# Fitting a nanobody to a helical patch on a restriction endonuclease

The surface this nanobody covers is a helical patch where charged side chains sit beside hydrophobic ones. It belongs to a restriction endonuclease from Poseidonibacter, and the sequence may represent just one domain.

Target: MKLGQKLAILTIAASVSLFANGITNVTSLVDQINKTSDIKAKQVLMKKLDIEIASIDQKDLAKAKEIIDTNLKK

Starting nanobody (VHH): QVQLVESGGGLVQAGGSLRLSCTASGRTDSIYMMAWFRQAPGKEREFLATVYWNDNDPYYMDSVKGRFTISRDKGKNTVYLQMDSLKPEDTAVYYCTAREGGGLFELYWGQGTQVTVSS

Backbone model:
């Protein structure tokens, strides 16, 4: 299964869940932000990403930064 | 670099209150968010609350919502954690963190302050 298909499927999981790992949550939020054109909806998603980063396990922070730097559209 | 120093920990009876402080120094102009974590002996570190530095817009985990309040004083470069209705389960080392914004995306940790809640 390709990574793109997994990311699209994860839209339902919009993982606000404290049960998912932080990398999964960051990946999902970045994908959702990239697909959102409505400015207000994008701002809500950006805030969720900020909170996810604030709560992420220290060991995952470097990977989270990489995902954001690489995949989040300007 | 940003340096963080926590204070205000100590011994308190169940039902009591404490206010923790965390003062930032160094390159503080780039601070974007500050947060509190705690770690009890033998447990994983737990995220508690965070606040946007510029907007004073807080977020809380459900486990502390209603009992703990995060706030900040930009003039003193300080973030606070007011802890009310303390329980023995709140016994832990409390850590403050600061996250830089923009391209730096750095996370800094304080040394921690011990909170002990007795029955």
């Amino acid at each position: 299964m390709k990574l793109g298909q997994k990311l699209a499927i994860l839209t339902i999981a919009a993982s606000v869940s404290l049960f998912a790992n932080g990398i999964t949550n960051v990946t999902s939020l970045v994908d959702q932000i990239n697909k959102t054109s409505d400015i207000k909806a994008k701002q809500v998603l950006m805030k969720k990403l900020d909170i996810e980063i604030a709560s992420i396990d220290q060991k995952d922070l470097a990977k989270a930064k990489e995902i954001i730097d690489t995949n989040l559209k300007k | 670099q940003v340096q963080l120093v926590e204070s205000g920990g100590g011994l308190v009876q169940a039902g009591g209150s404490l206010r923790l402080s965390c003062t930032a120094s160094g390159r503080t102009d780039s601070i974007y968010m500050m947060a509190w974590f705690r770690q009890a002996p033998g447990k994983e570190r737990e995220f508690l609350a965070t606040v946007y530095w510029n907007d004073n817009d807080p977020y809380y985990m459900d486990s502390v919502k209603g009992r703990f309040t995060i706030s900040r004083d930009k003039g003193k470069n300080t973030v606070y954690l007011q802890m009310d209705s303390l329980k023995p389960e709140d016994t832990a080392v409390y850590y403050c963190t600061a996250r830089e914004g923009g391209g730096l995306f750095e996370l800094y940790w304080g040394q921690g302050t011990q909170v002990t809640v007795s029955s």

Numbering runs sequentially along each chain, not by an antibody scheme, and CDR1 to CDR3 are the binder's variable loops. Every structure and effect here comes from computational prediction, not measurement. Each step mutates the current lead, the best design so far, and is compared with it.

## Step 1: Y32H, Y52W, L104R

Problem: Y32 in CDR1 and Y52 in CDR2 both touch and hydrogen-bond to target D50, and Y52 also meets target K47. L104 in CDR3 grazes target K65. What is the expected effect of these mutations?

Solution: Predicted binding improves greatly, and this becomes the current lead. The binder shifts, both hydrogen bonds persist, W52 additionally reaches target I51, and binder D55 pairs with target K47. R104 has no stable contact. Tryptophan's larger ring may cover the helix better, though no mutation is isolated.

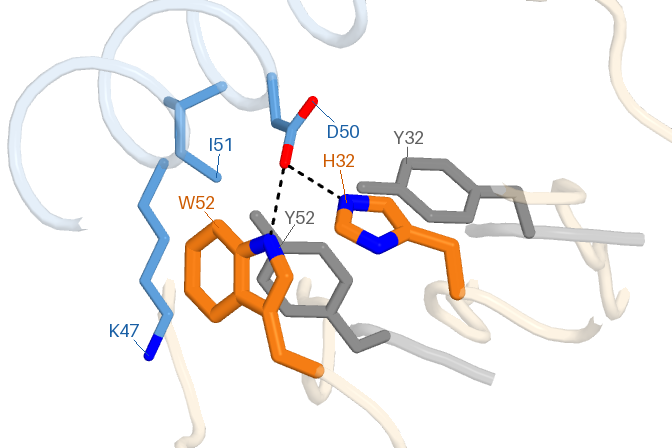
Y52W and Y32H, with old side chains in gray, new ones in orange and target K47, D50 and I51 in blue. In every panel, a dashed line is a polar contact in that particular model; a bond that most other predictions lack is treated as absent in the text.

## Step 2: Y59F, R99P, F105S

Problem: Y59 in CDR2 rests on target I51. In CDR3, R99 forms a salt bridge with target D50, and F105 lies against target K65 and I68. Does this variant gain or lose affinity?

Solution: It loses heavily in the prediction. No reliable placement emerges, so contacts cannot explain why. Proline may distort CDR3, and serine offers little hydrophobic surface.

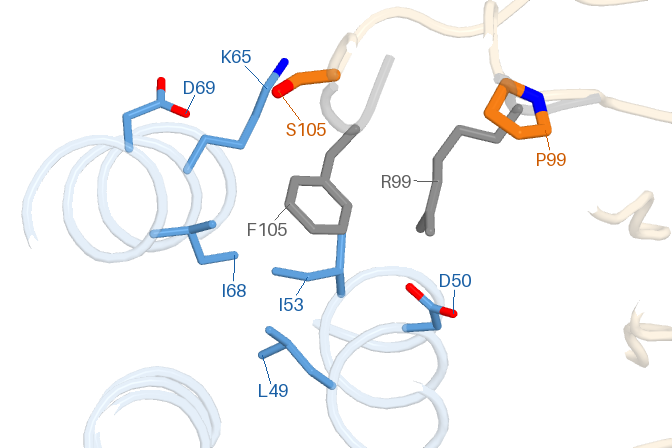
F105S and R99P laid onto the earlier pose, near target D50, K65 and I68.

## Step 3: W52A

Problem: W52 in CDR2 covers target K47, D50 and I51 and hydrogen-bonds to that aspartate. What is the verdict on alanine?

Solution: Strongly unfavorable for predicted binding, with no dependable pose. This single mutation shows that W52 matters, probably because a methyl group replaces neither its broad ring nor its hydrogen bond.

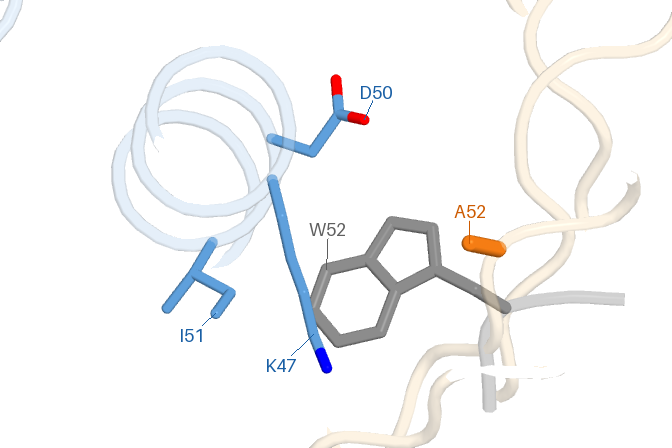
W52A beside target K47, D50 and I51.

## Step 4: E106L

Problem: E106 in CDR3 has no lasting target contact in the current lead. Is leucine likely to strengthen binding?

Solution: No, it is predicted to be neutral, and E106 stays. Leucine finds no partner either, which may explain the indifference.

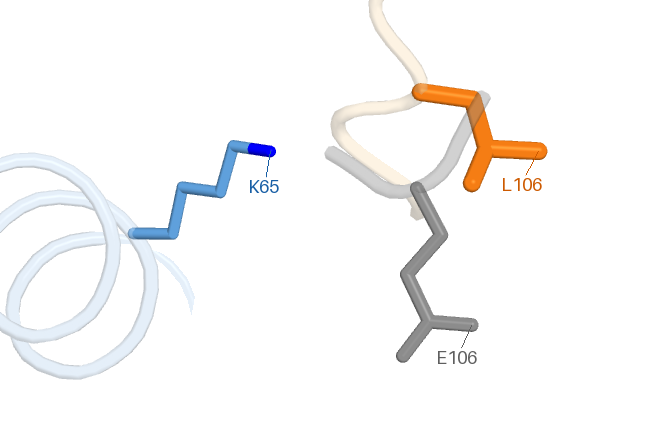
E106L near target K65.

## Step 5: W52F, Y59L, F105L

Problem: W52 spans target K47, D50 and I51, Y59 touches target I51, and F105 meets target K65 and I68. Does the variant match, exceed or fall short of the current lead?

Solution: Its predicted binding falls far short, with no trustworthy pose to inspect. All three replacements are hydrophobic but smaller, suggesting that oiliness alone is not enough.

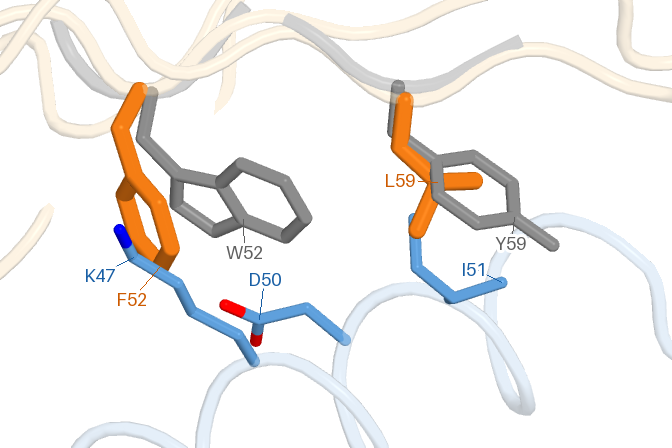
W52F and Y59L laid onto the earlier pose, beside target K47, D50 and I51.

## Step 6: D55Q, G103I, E106L

Problem: D55 in CDR2 forms a salt bridge with target K47, while G103 and E106 in CDR3 lack steady partners. Should this count as a gain-of-binding variant?

Solution: No, modelled binding drops sharply. The binder moves, Q55 loses the bridge, I103 brushes target K65, and L106 stays unengaged. Since E106L alone is neutral, the lost charge or the bulk replacing glycine is the likelier cause.

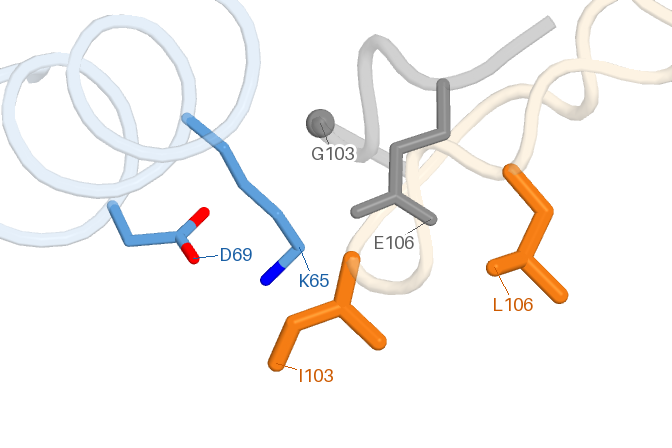
G103I and E106L near target K65 and D69, with the old binder laid onto the new pose.

## Step 7: D57G, Y59F, R99G

Problem: D57 in CDR2 and R99 in CDR3 form salt bridges with target K47 and D50 respectively, and Y59 touches target I51. What outcome should we expect?

Solution: Predicted binding is impaired. F59 keeps its contact, but both bridges vanish. The shifted pose gains other hydrogen bonds while breaking the links from binder H32 and D55. The new bonds apparently fail to compensate, and the glycines may loosen the loops.

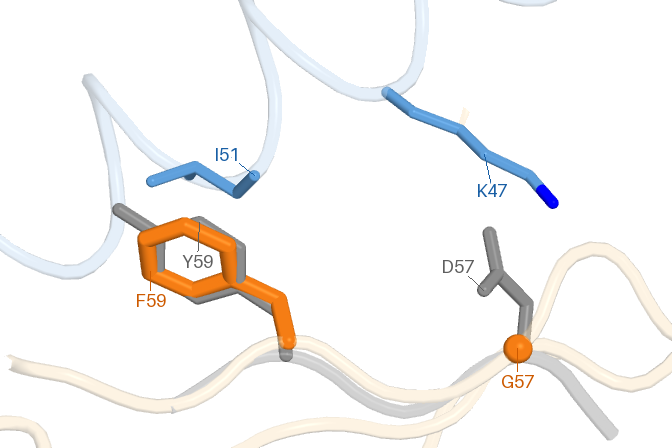
Y59F and D57G beside target K47 and I51.

## Step 8: T50M

Problem: Binder T50 in CDR2 only just reaches target I51. Does methionine raise or lower affinity?

Solution: It raises predicted affinity, and T50M joins the current lead. M50 settles against target D50 and I51, while F105 trades target K65 for L49 and D50. The longer, flexible side chain probably fills space that threonine leaves open.

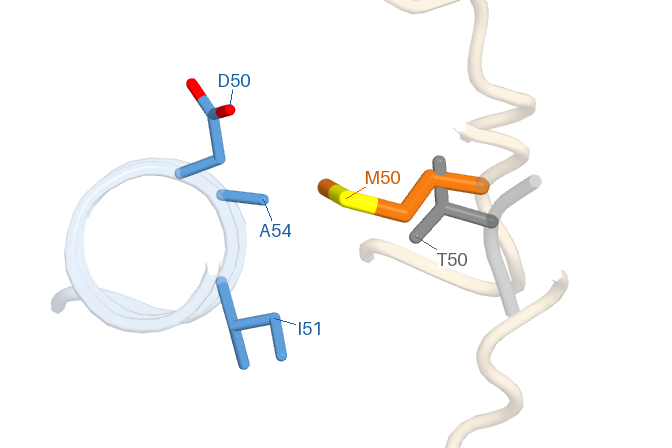
T50M beside target D50, I51 and A54.

## Step 9: P58T

Problem: P58 in CDR2 makes no consistent target contact. How does threonine fare?

Solution: Computed binding is about the same, so P58 remains. T58 is also out of contact, which probably explains the tolerance.

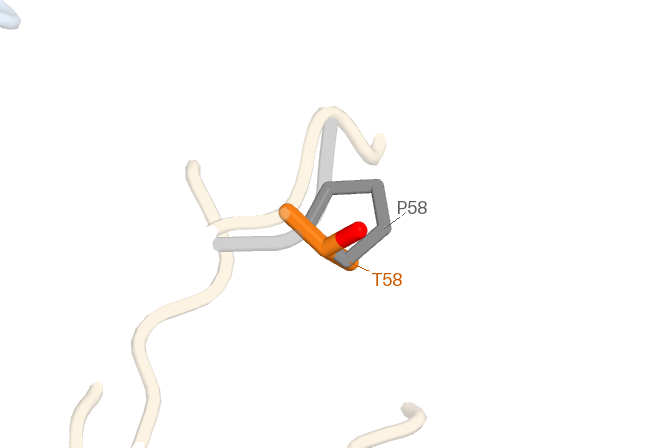
P58T, with no target residue close enough to draw.

## Step 10: M33R, M50T, L107F

Problem: M33 in CDR1 grazes target D50, binder M50 presses on target D50 and I51, and L107 in CDR3 has no regular partner. Is stronger binding likely?

Solution: No, it is predicted to weaken. R33 forms a salt bridge with target D50 and F107 meets target I53, but T50 loses contact and H32 loses its hydrogen bond. Undoing the helpful methionine probably contributes.

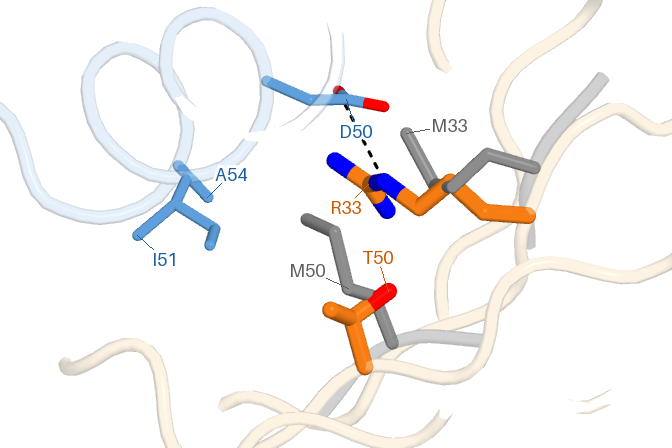
M50T and M33R beside target D50, I51 and A54.

## Step 11: Y59N, R104L, F105Y

Problem: Y59 touches target I51, R104 brushes target D69, and F105 nestles among target L49, D50, I53 and I68. How does this variant compare with the current lead?

Solution: It falls short in modelled binding. N59 still touches target I51, L104 rests on target D69, and Y105 hydrogen-bonds to target D50 while H32 stops doing so. More polar side chains at 59 and 105 may suit their hydrophobic neighbors less well.

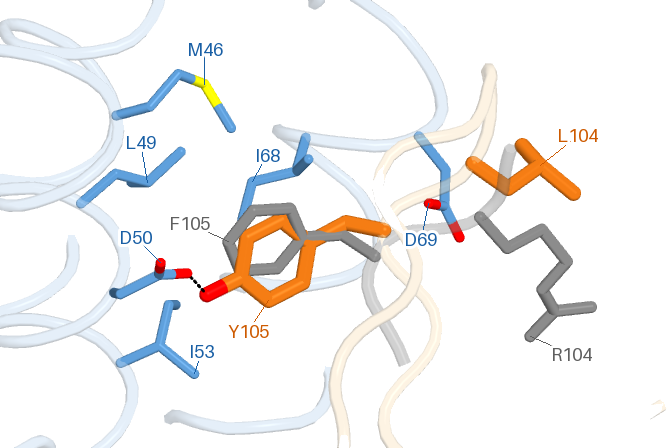
F105Y and R104L near target L49, D50, I53, I68 and D69.

## Step 12: Y59N, G103R, E106P

Problem: Y59 lies on target I51, G103 has no stable partner, and E106 now forms a salt bridge with target K65. Do these mutations bring a gain?

Solution: No, they bring a large predicted loss. N59 keeps its contact, but P106 drops the bridge and R103 sits near target K65. Exchanging attraction for repulsion plausibly unsettles CDR3, where F105 loses target L49 and D50.

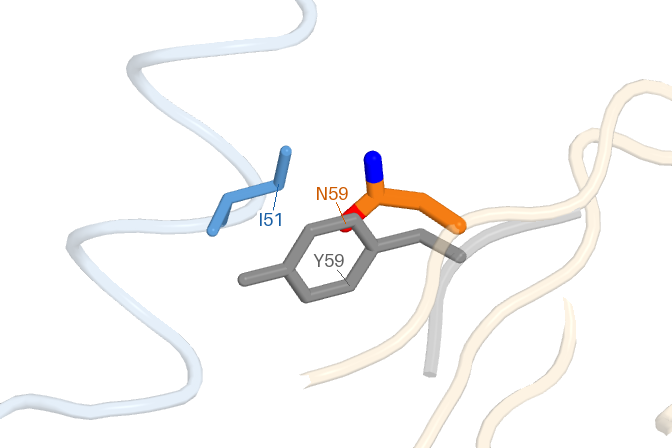
Y59N beside target I51.

## Step 13: W52Q

Problem: W52 lies across target K47, D50 and I51, with a hydrogen bond to the aspartate. What is expected from glutamine?

Solution: Binding is predicted to suffer. Q52 preserves the hydrogen bond and touches target K47, but no longer packs against target D50 or I51, and H32 loses its bond. The ring's breadth therefore seems to matter beyond hydrogen bonding.

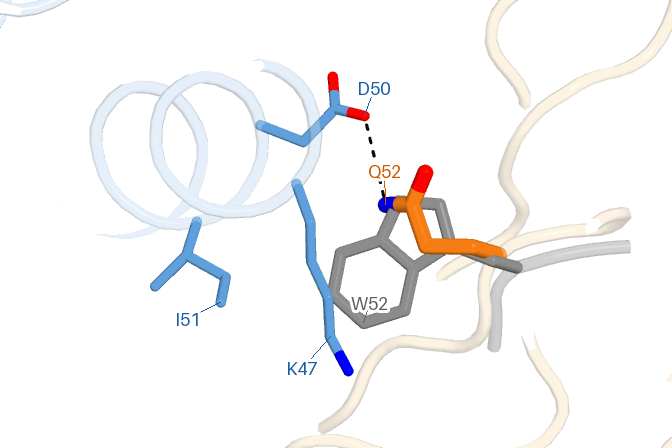
W52Q beside target K47, D50 and I51.

## Step 14: D57N, R104T, F105H

Problem: D57 pairs with target K47, R104 skims target D69, and F105 contacts target L49, D50, I53 and I68. Is affinity gained or lost?

Solution: Predicted affinity falls. N57 gives up the salt bridge, T104 stays marginal, and binder E106 approaches the like-charged target D69. H105 keeps the ring's contacts and hydrogen-bonds to target D50, but may be too polar here. The charge changes could also contribute.

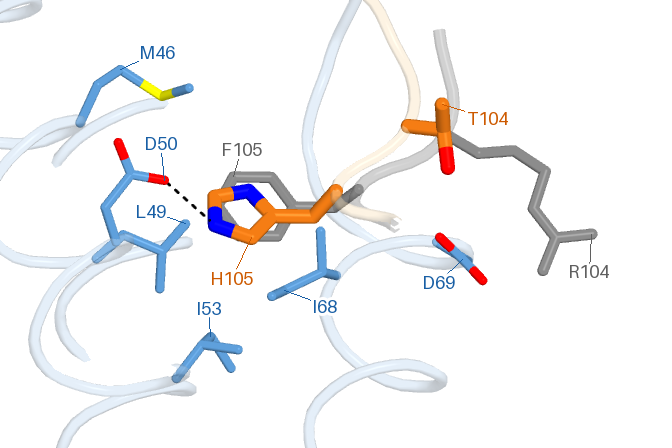
F105H and R104T near target L49, D50, I53, I68 and D69.

## Step 15: W52L, Y59F, R99Y

Problem: W52 covers target K47, D50 and I51, Y59 adjoins target I51, and R99 pairs with target D50. What is the verdict?

Solution: Unfavorable, with far weaker predicted binding and no credible pose. Losing tryptophan is a reasonable suspect, given the single mutations at that position.

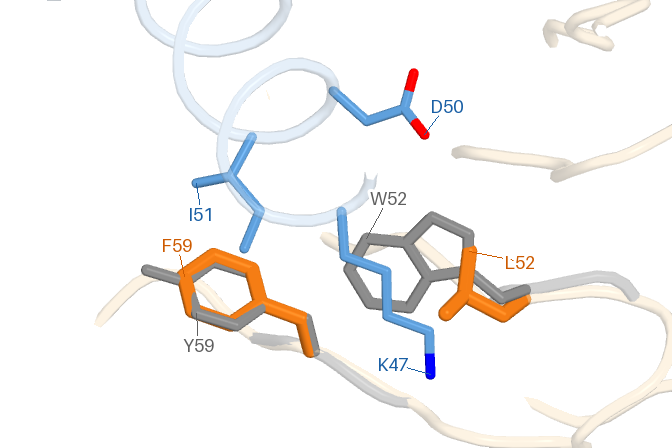
W52L and Y59F laid onto the earlier pose, beside target K47, D50 and I51.

## Step 16: D55E, R99L, F105L

Problem: D55 and R99 form salt bridges with target K47 and D50 respectively, and F105 sits among target L49, D50, I53 and I68. Is binding likely to tighten?

Solution: No, it is predicted to weaken greatly. The pose changes and both bridges disappear, although E55 keeps its charge. L99 meets target I53, and L105 lies against target K65 and I68. Side-chain length and shape may matter as much as chemical class.

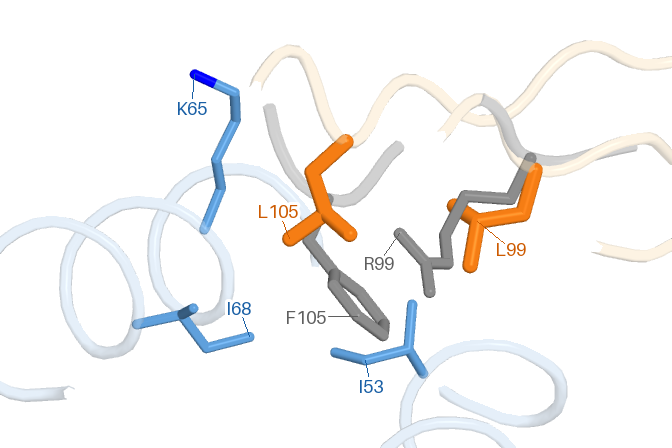
F105L and R99L near target I53, K65 and I68, with the old binder laid onto the new pose.

## Step 17: D57Q, R99S, G103A

Problem: D57 pairs with target K47 and R99 with target D50, while G103 lacks a steady contact. Does this variant equal, surpass or trail the current lead?

Solution: It surpasses it in predicted binding and becomes the current lead. Q57 hydrogen-bonds to target K47, while S99 and A103 make no lasting contact. R104 now forms a salt bridge with target D50 and touches target M46, and framework M61 meets target S55. Shrinking residue 99 may let R104 take over, though the mutations are not tested separately.

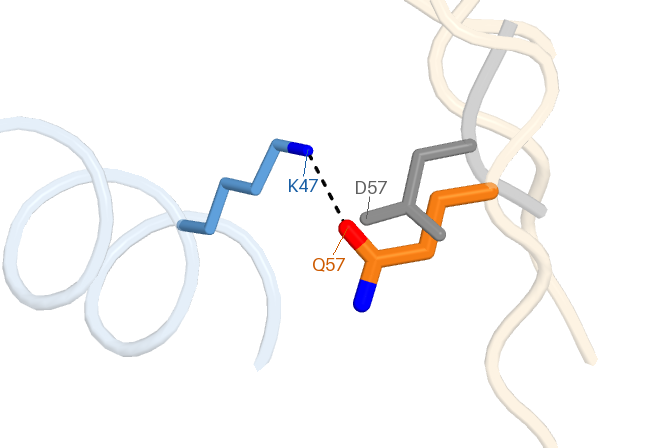
D57Q beside target K47.

## Step 18: M33R

Problem: M33 in CDR1 now has no persistent target contact. Is arginine a gain-of-binding mutation?

Solution: No, computed binding falls steeply. R33 forms a salt bridge with target D50, but F105 loses target L49 and D50, and E106 loses its bridge to target K65. Another arginine probably crowds an already well-served aspartate.

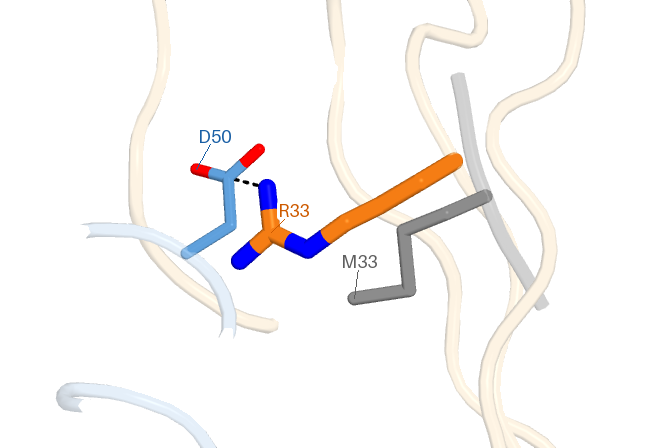
M33R beside target D50.

## What this target wants

The best design comes from step 17 and carries Y32H, T50M, Y52W, D57Q, R99S, G103A and L104R. Its interface is confidently modelled, and its predicted binding is far better than the starting nanobody's.

Final nanobody: QVQLVESGGGLVQAGGSLRLSCTASGRTDSIHMMAWFRQAPGKEREFLAMVWWNDNQPYYMDSVKGRFTISRDKGKNTVYLQMDSLKPEDTAVYYCTASEGGARFELYWGQGTQVTVSS

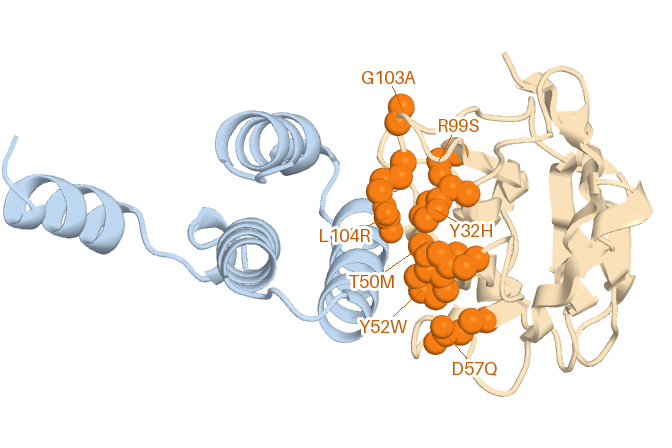
The whole final complex, with the target pale blue, the binder pale orange and side chains that differ from the start as orange spheres.

The predictions favor broad coverage of target K47, D50 and I51. Single mutations support tryptophan at binder position 52 and methionine at 50. Combined mutations suggest, less firmly, keeping Y59 against target I51 and the nonpolar ring of F105 among target L49, I53 and I68. Framework F37, F47 and M61 cover target A54 and S55.

Around this packing, the favored design gives the target's charges well-placed partners: D55 and Q57 for target K47, H32 and R104 for target D50, and E106 for target K65. Individual salt bridges can be replaceable, as those from binder positions 57 and 99 show.

The predictions disfavor shrinking W52, adding arginine at 33 and, more tentatively, placing positive charge beside target K65. An extra salt bridge or hydrogen bond seems to be a poor trade when it displaces existing contacts.